The target is a helix-turn-helix domain-containing protein from Bacillota.

Target sequence: MYFDPKEVGKRIAKLRELLGYNQEQYSQKINISRSALSKIEIGDRSPSIDLLIEIAELSGVTLDYLILGRTQQDGNKKLGLQSVISFLTELEREM

Starting minibinder sequence: SSFLSKKERKEIERIKKIIRETKKELRKLGDAEEMILNMSEEMQVRVGFRLFMKAVKKVLARMQ

The predicted pose of the binder on its target:
């Protein structure tokens, strides 16, 4: 396993989008320039360890997931998108 | 049902259509599911709600 800046950058960008931030908003939140964030997200610049910790905390993911893409499947599936879809199906059925 | 006014029946069918179309929009986000499930429970709820509302807004814009 090794650090892959392009894969880490992709995960950072996707996590930012899922949280609902554009690059300007997110760069302000994590105290870097928008230009630096842009370079990090395309893999042209590696984030510092401190920055990775902050991104993991803001996104609610582990450093293992953020840095290495290691997924954890146990117990967390109950609140994913399928849960929302199931709720909507039940709501429609009650109408 | 025959107990509802014509206007009420039309509104219920409109709401059902919104629900069905919203489910279709959410299913398109299947590639995000793995990432969401790797978030904390709190963040899964937050992100799930945000994506749900985004899907609803998209559907409403399509329906006029």
């Amino acid at each position: 396993m090794y650090f892959d800046p392009k894969e880490v950058g992709k995960r950072i960008a996707k996590l930012r989008e899922l949280l609902g931030y554009n690059q300007e908003q997110y760069s302000q939140k994590i105290n870097i320039s928008r230009s630096a964030l842009s370079k990090i997200e395309i893999g042209d610049r590696s984030p510092s360890i401190d920055l990775l910790i902050e991104i993991a905390e803001l996104s609610g993911v582990t450093l293992d997931y953020l840095i290495l893409g290691r997924t954890q499947q146990d117990g967390n599936k109950k609140l994913g998108l399928q849960s929302v879809i199931s709720f909507l199906t039940e709501l429609e059925r009650e109408m | 049902s025959s107990f509802l006014s014509k206007k009420e029946r039309k509104e219920i069918e409109r709401i059902k259509k919104i629900i069905r179309e919203t489910k279709k929009e959410l299913r398109k986000l299947g590639d995000a599911e793995e990432m969401i499930l790797n978030m904390s429970e709190e963040m899964q709820v937050r992100v799930g709600f945000r994506l749900f509302m985004k899907a609803v807004k998209k559907v409403l814009a399509r329906m006029q």

Every structure and binding outcome here is a computed prediction, not an experimental measurement.

The binder's Phe52 rests against the target's Val84 and Leu88. Does a Phe52Leu mutant retain, exceed or fall short of the binding of its parent, the starting design? It is predicted to retain it, and the parent stays. Leucine keeps only the Val84 contact, which suggests that the aromatic ring is dispensable.

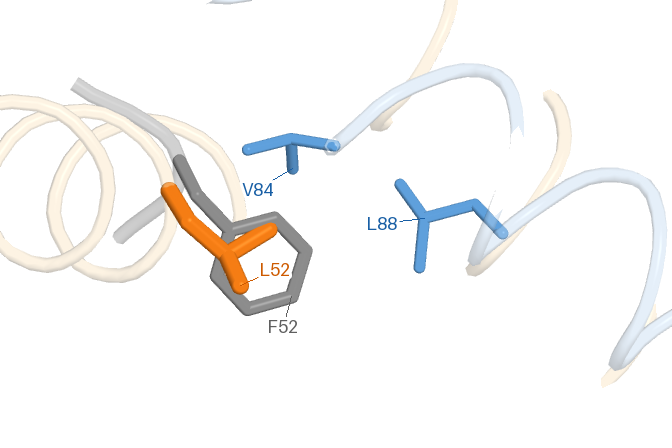
Phe52Leu beside target Val84 and Leu88, with the old side chain gray, the new one orange and target residues blue. Dashes in these pictures mark polar contacts in a single prediction; the text follows the consensus of the predictions, so the two can differ.

Suppose we introduce Ile12Phe/Ile36Leu/Leu37Phe/Arg50Tyr. On the target, the first three original residues respectively graze Met95, touch Leu81 and hydrogen-bond to Asn76, while the arginine bonds to the backbone of Glu17 and Leu18. What happens to binding? It is predicted to weaken greatly. The binder's Phe37 and Tyr50 find packing partners but lose the hydrogen bonds, a plausible part of the cost.

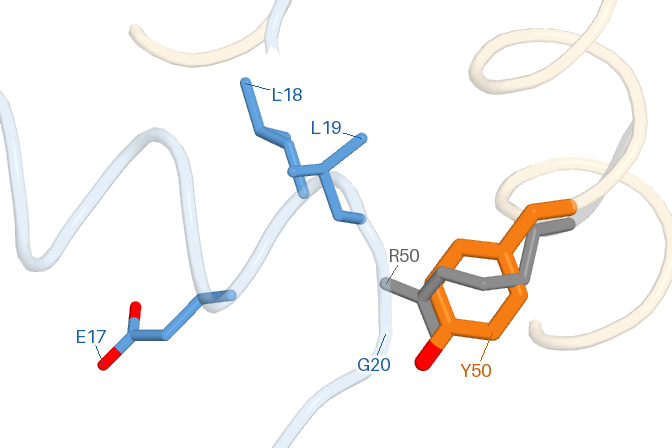
Arg50Tyr beside target Glu17, Leu18, Leu19 and Gly20.

What is the net effect of Leu29Ser, at a binder position that only brushes target Leu81? Essentially none is predicted, and the mutation is not kept. Serine brushes the same residue, so this position probably contributes little.

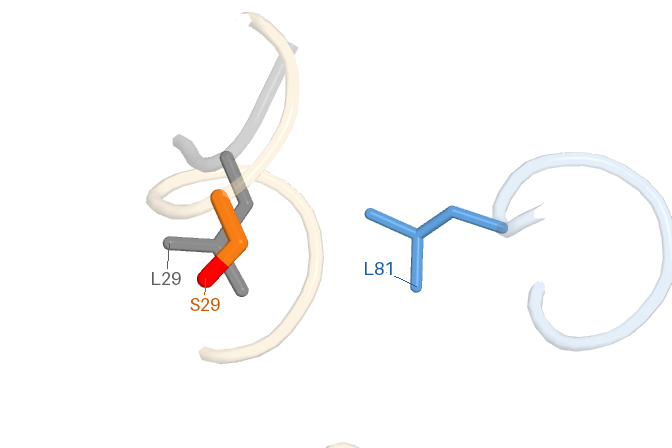
Leu29Ser beside target Leu81.

Binder Leu26 lies against target Val84 and Ile85. Does Leu26Val match, beat or trail the parent? It about matches it in predicted binding, so the parent stands. Valine keeps both contacts and adds target Leu81, so a smaller hydrophobic residue apparently serves.

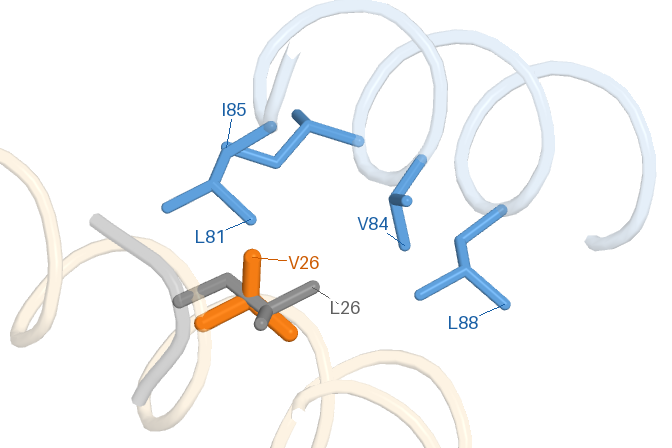
Leu26Val among target Leu81, Val84, Ile85 and Leu88.

Suppose we make Ile15Val/Leu26Glu/Leu37Glu/Glu41Asp, replacing residues that meet the target at Met95, at Val84 and Ile85, at Asn76 and at Leu79. What becomes of binding? It is expected to fall sharply. No reliable bound arrangement emerges, so new contacts cannot be read, though a charge at binder position 26 would likely suit its hydrophobic surroundings poorly.

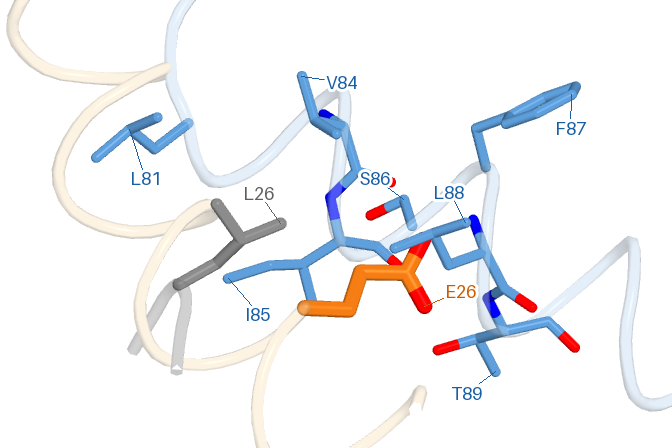
Leu26Glu laid onto the parent's pose, near target Leu81, Val84, Ile85 and Leu88.

Binder Ile19 touches target Leu88, Leu91 and Glu92, and binder Lys23 bonds to target Thr89 and Glu92. The binder's Leu29 and Leu51 lie by target Leu81. What is the net effect of Ile19Leu/Lys23Arg/Leu29Ile/Leu51Met? A predicted loss. Arginine keeps the polar bonds and adds one to the backbone of target Leu88, but the new Leu19 leaves that residue, and packing on target Leu79 is lost. An extra hydrogen bond may not repay poorer packing.

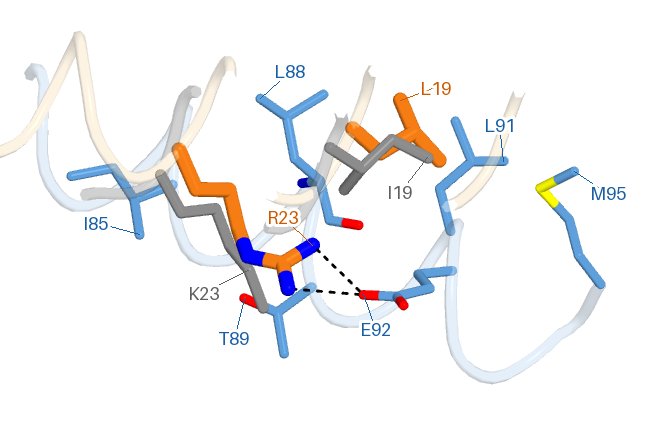
Lys23Arg and Ile19Leu facing target Leu88, Thr89, Leu91 and Glu92.

Leu26Ile/Met39Gln/Glu41Tyr/Arg50Lys alters the binder's contacts with target Val84, Ile85, Leu79 and the stretch around Leu18. Does it retain, exceed or fall short of the parent's binding? It is predicted to fall far short, with no dependable pose. A polar glutamine beside target Leu18 may contribute, but the four mutations cannot be separated.

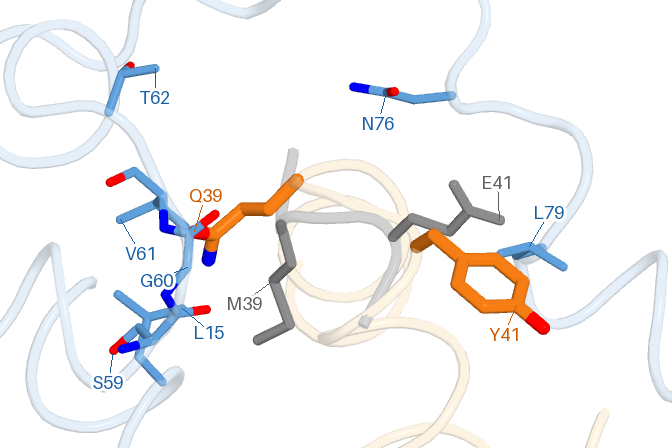
Met39Gln and Glu41Tyr laid onto the parent's pose, near target Leu15, Gly60 and Leu79.

Suppose we introduce Arg27Gln/Ala32Leu/Met35Tyr/Phe52Leu. On the target, the arginine touches Ile85, the alanine grazes Leu18, the methionine spans Arg11, Lys14, Leu15, Leu18 and Tyr65, and the phenylalanine meets Val84 and Leu88. What happens to binding? It is predicted to improve, and this mutant becomes the parent. Binder Leu32 and Ile36 now pack against target Leu18, while the tyrosine confines itself to target Arg11 and Lys14. Better cover for the target leucine and a ring against two long basic side chains could both help, though neither is isolated here.

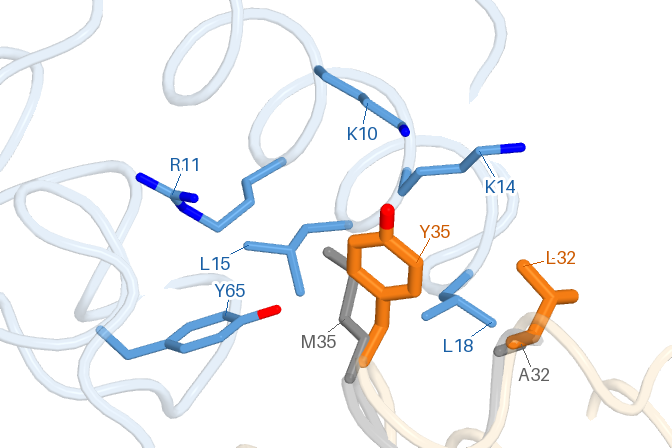
Met35Tyr and Ala32Leu beside target Arg11, Lys14, Leu15, Leu18 and Tyr65.

In this parent, Ile12 touches target Met95, Tyr35 target Arg11 and Lys14, and Glu41 target Leu79, while Gly48 hardly reaches target Val84. What is the net effect of Ile12Phe/Tyr35Leu/Glu41Ala/Gly48Gln? A large predicted loss. Glutamine bonds to the target backbone at Leu79 and Gly80, but alanine makes no lasting contact, and leucine trades target Arg11 for Leu15, Leu18 and Tyr65. The lost contacts may outweigh the new ones.

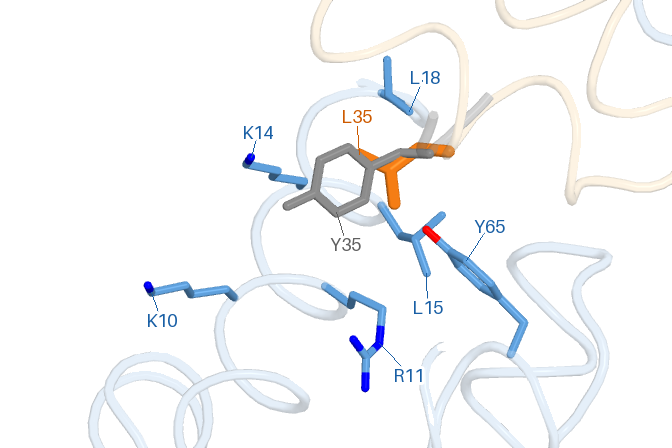
Tyr35Leu beside target Arg11, Lys14, Leu15, Leu18 and Tyr65.

Binder Leu26 now rests on target Ile85. Does Leu26Gln alone match, beat or trail the parent? It trails far behind in predicted binding, and no convincing complex is found. Since valine was tolerated earlier, the likely trouble is a polar amide on a hydrophobic surface.

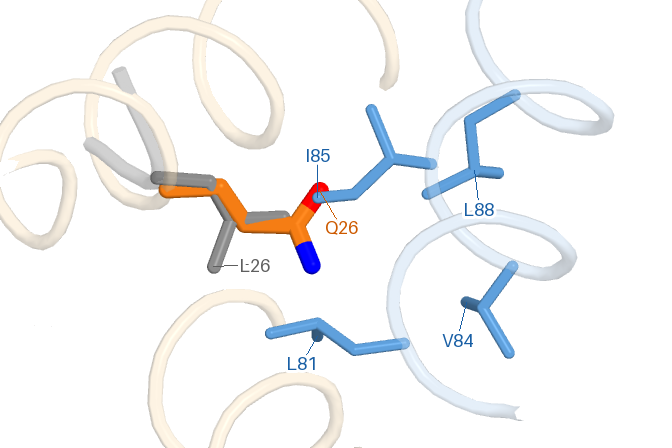
Leu26Gln with target Leu81, Val84, Ile85 and Leu88.

Suppose we make Arg20Lys/Ile36Leu/Asn38His/Gly48Met. On the target, the arginine pairs with Glu92, the isoleucine touches Leu18 and Leu81, the asparagine meets Tyr65 and Thr71, and the glycine skims Val84. What happens to binding? Little change is predicted, and the parent stays. Methionine covers target Leu79, Gly80, Leu81 and Val84, while lysine gives up the salt bridge, so gains and losses may cancel.

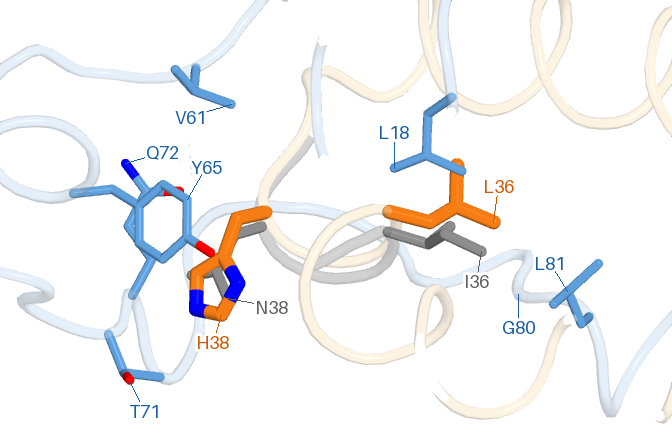
Asn38His and Ile36Leu near target Leu18, Tyr65, Thr71, Gly80 and Leu81.

What is the net effect of Glu41Lys, which reverses the charge of a binder residue lying against target Leu79? None to speak of is predicted, and it is not carried forward. Lysine makes the same contact, suggesting that the sign of the charge matters little here.

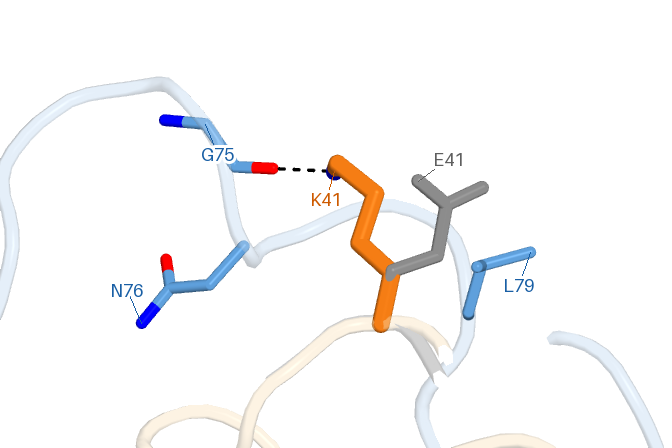
Glu41Lys near target Gly75, Asn76 and Leu79.

Binder Asn38 meets target Tyr65 and Thr71, Ser40 shares a backbone hydrogen bond with target Gly60, Glu41 touches target Leu79, and Leu51 grazes target Leu18 and Leu81. Does Asn38Ala/Ser40Tyr/Glu41Tyr/Leu51Ala retain, exceed or fall short of the parent's binding? It is computed to fall far short. The binder cannot be placed with confidence, leaving no contacts to explain why.

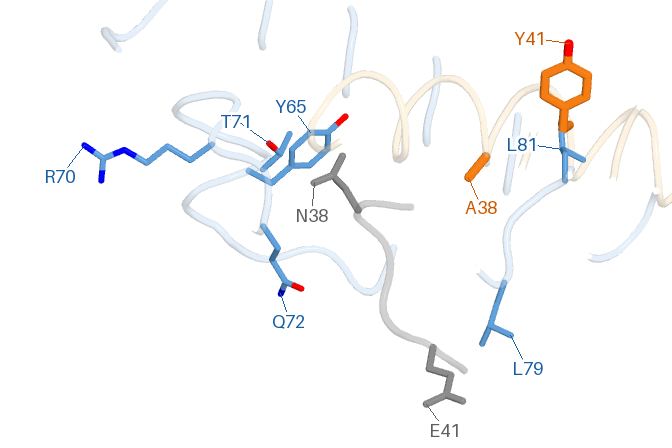
Asn38Ala and Glu41Tyr laid onto the parent's pose, near target Tyr65, Thr71 and Leu79.

Suppose Gly48Leu alone goes into the binder's second helix, where glycine scarcely reaches target Val84. What happens to binding? It is predicted to improve greatly, and this mutant becomes the parent. Leucine packs against target Leu79, Gly80, Leu81 and Val84. Binder Gln44 also gains a hydrogen bond to the backbone of target Leu79, and binder Asp31 a salt bridge with target Lys14. The leucine probably fills a hydrophobic gap, and may steady the helix better than glycine.

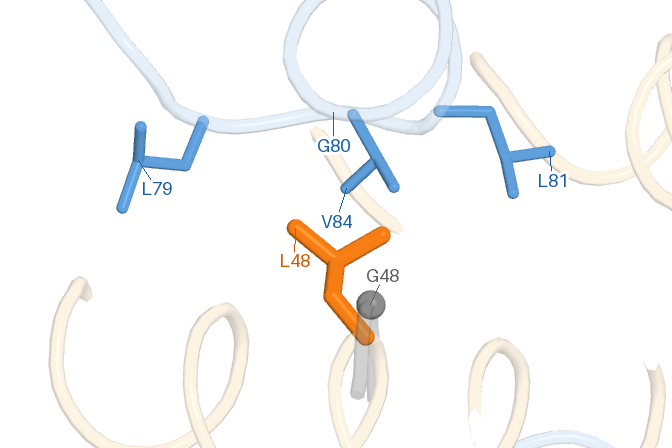
Gly48Leu with target Leu79, Gly80, Leu81 and Val84.

Binder Tyr35 still lies against target Arg11 and Lys14. What is the net effect of Tyr35Leu by itself? A large predicted loss. Leucine touches more of the target, namely Lys14, Leu15, Leu18 and Tyr65, but abandons Arg11, and the salt bridge from binder Asp31 disappears. A flat ring seems to suit these basic residues better, perhaps through cation–π attraction.

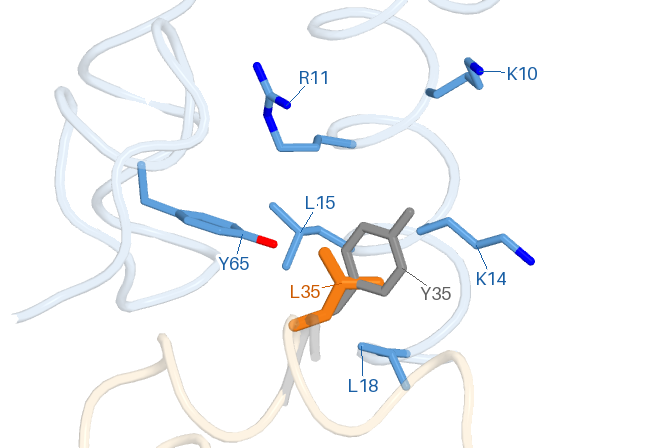
Tyr35Leu among target Arg11, Lys14, Leu15, Leu18 and Tyr65.

Binder Lys17 has no steady partner, Leu29 brushes target Leu81, Tyr35 meets the same basic pair, and Gln44 bonds to target Leu79. Does Lys17Ser/Leu29Val/Tyr35Ile/Gln44Lys match, beat or trail the parent? Its predicted binding trails badly. The new lysine adds a bond to the backbone of target Asn76, but isoleucine, like leucine before it, misses target Arg11. Losing the tyrosine is a likely contributor.

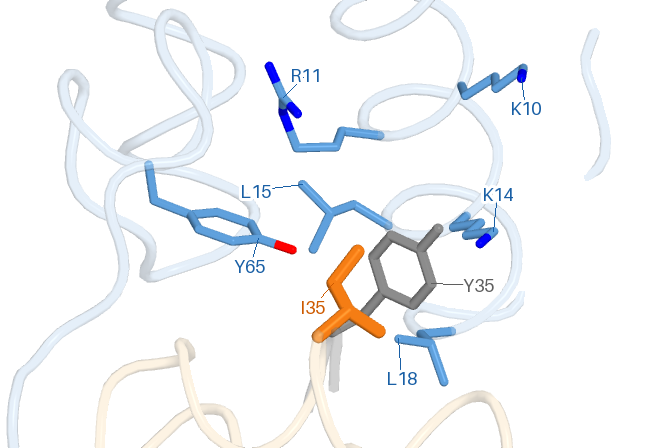
Tyr35Ile among target Arg11, Lys14, Leu15, Leu18 and Tyr65.

Suppose we introduce Leu32Asn/Glu33Tyr/Glu34Asp/Leu48Val. Binder Leu32 covers target Leu18, Glu33 bonds to the target backbone at Leu81 and Gln82, Glu34 grazes target Tyr65, and Leu48 fills the patch beside target Val84. What becomes of binding? It is expected to weaken greatly. Asparagine bonds to target Lys14 and tyrosine to target Gln82, but the glutamate's backbone bonds vanish, and valine misses target Leu79 and Leu81. Either loss could matter.

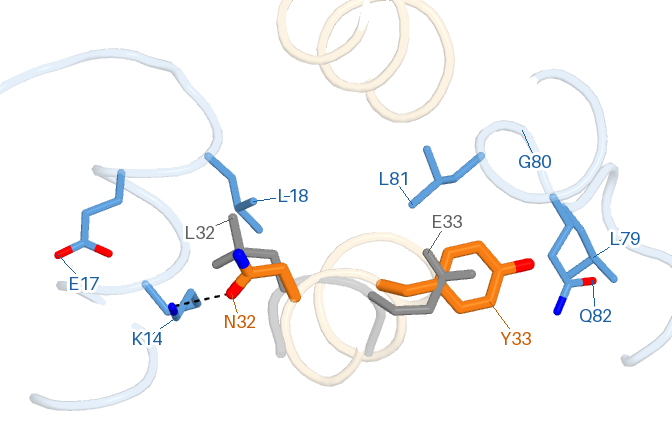
Glu33Tyr and Leu32Asn near target Lys14, Leu18, Leu81 and Gln82.

The binder's Ile19, Lys23 and Leu26 line the target helix from Val84 to Glu92, and its Asn38 meets target Tyr65 and Thr71. What is the net effect of Ile19Trp/Lys23Ala/Leu26Asp/Asn38Leu? A large predicted loss, with no trustworthy pose. Alanine cannot supply lysine's salt bridge, and binder position 26 again turns polar, both plausible causes.

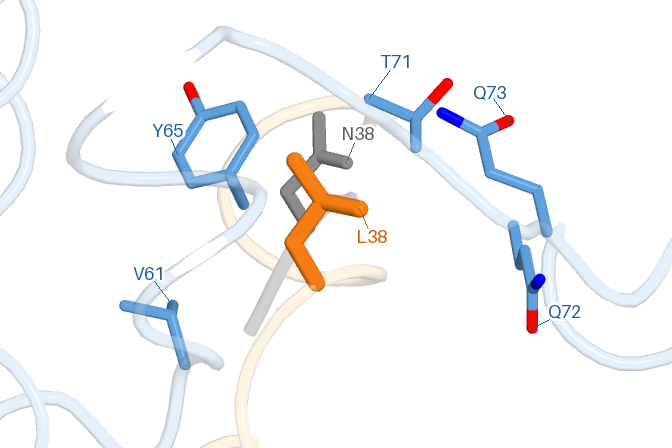
Asn38Leu laid onto the parent's pose, near target Val61, Tyr65 and Thr71.

Binder Asn38 touches target Tyr65 and Thr71, Ser40 and Met43 lie on target Gly60, and Val47 meets target Leu18. Does Asn38Ala/Ser40His/Met43Ala/Val47Ser retain, exceed or fall short of the parent's binding? It is predicted to fall far short. The backbone bond to target Gly60 survives and another forms with target Thr62, but binder positions 36 and 47 release target Leu18, and the binder's Tyr35 leaves target Arg11. Thinner packing probably outweighs the added bond.

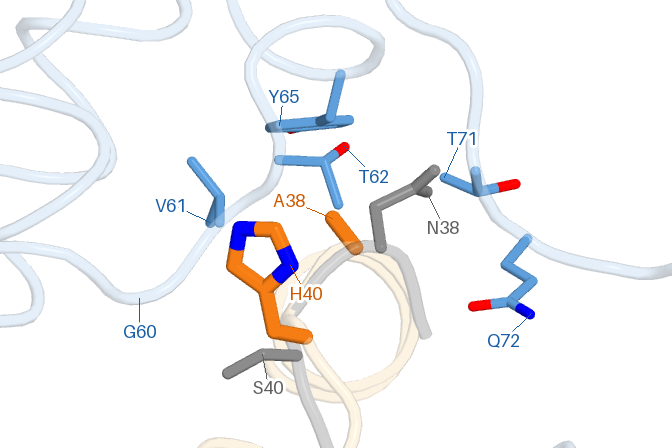
Asn38Ala and Ser40His near target Gly60, Thr62, Tyr65 and Thr71.

The best design overall carries Arg27Gln/Ala32Leu/Met35Tyr/Gly48Leu/Phe52Leu. It has a confidently modelled interface and is predicted to bind far better than the start.

Final sequence: SSFLSKKERKEIERIKKIIRETKKELQKLGDLEEYILNMSEEMQVRVLFRLLMKAVKKVLARMQ

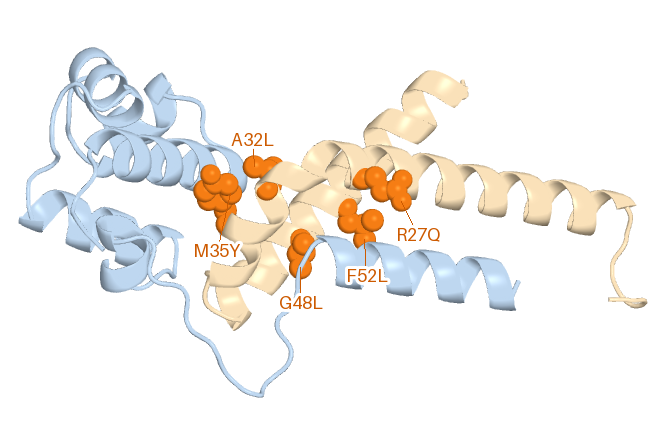
The whole final complex, with the target pale blue, the binder pale orange and side chains that differ from the start as orange spheres.

So what does this target want from a binder? Most clearly, the predictions favor leucine at binder position 48, against target Leu79, Gly80, Leu81 and Val84, and tyrosine at 35, against target Arg11 and Lys14. They also favor a hydrophobic residue such as leucine or valine at 26, facing target Val84 and Ile85. Single mutations support all three.

Less certainly, because the evidence comes from combined mutations, they favor hydrophobic cover for target Leu18 from binder positions 32, 36, 39 and 47. The same goes for keeping the binder's Ile19 and Lys23 along the target helix, and its Glu33 and Arg50 bonded to the target backbone. Binder positions 29, 41 and 52 each tolerate the one substitution tried alone. The predictions argue against polar residues at 26, leucine or isoleucine at 35, and giving up hydrophobic packing for an extra hydrogen bond.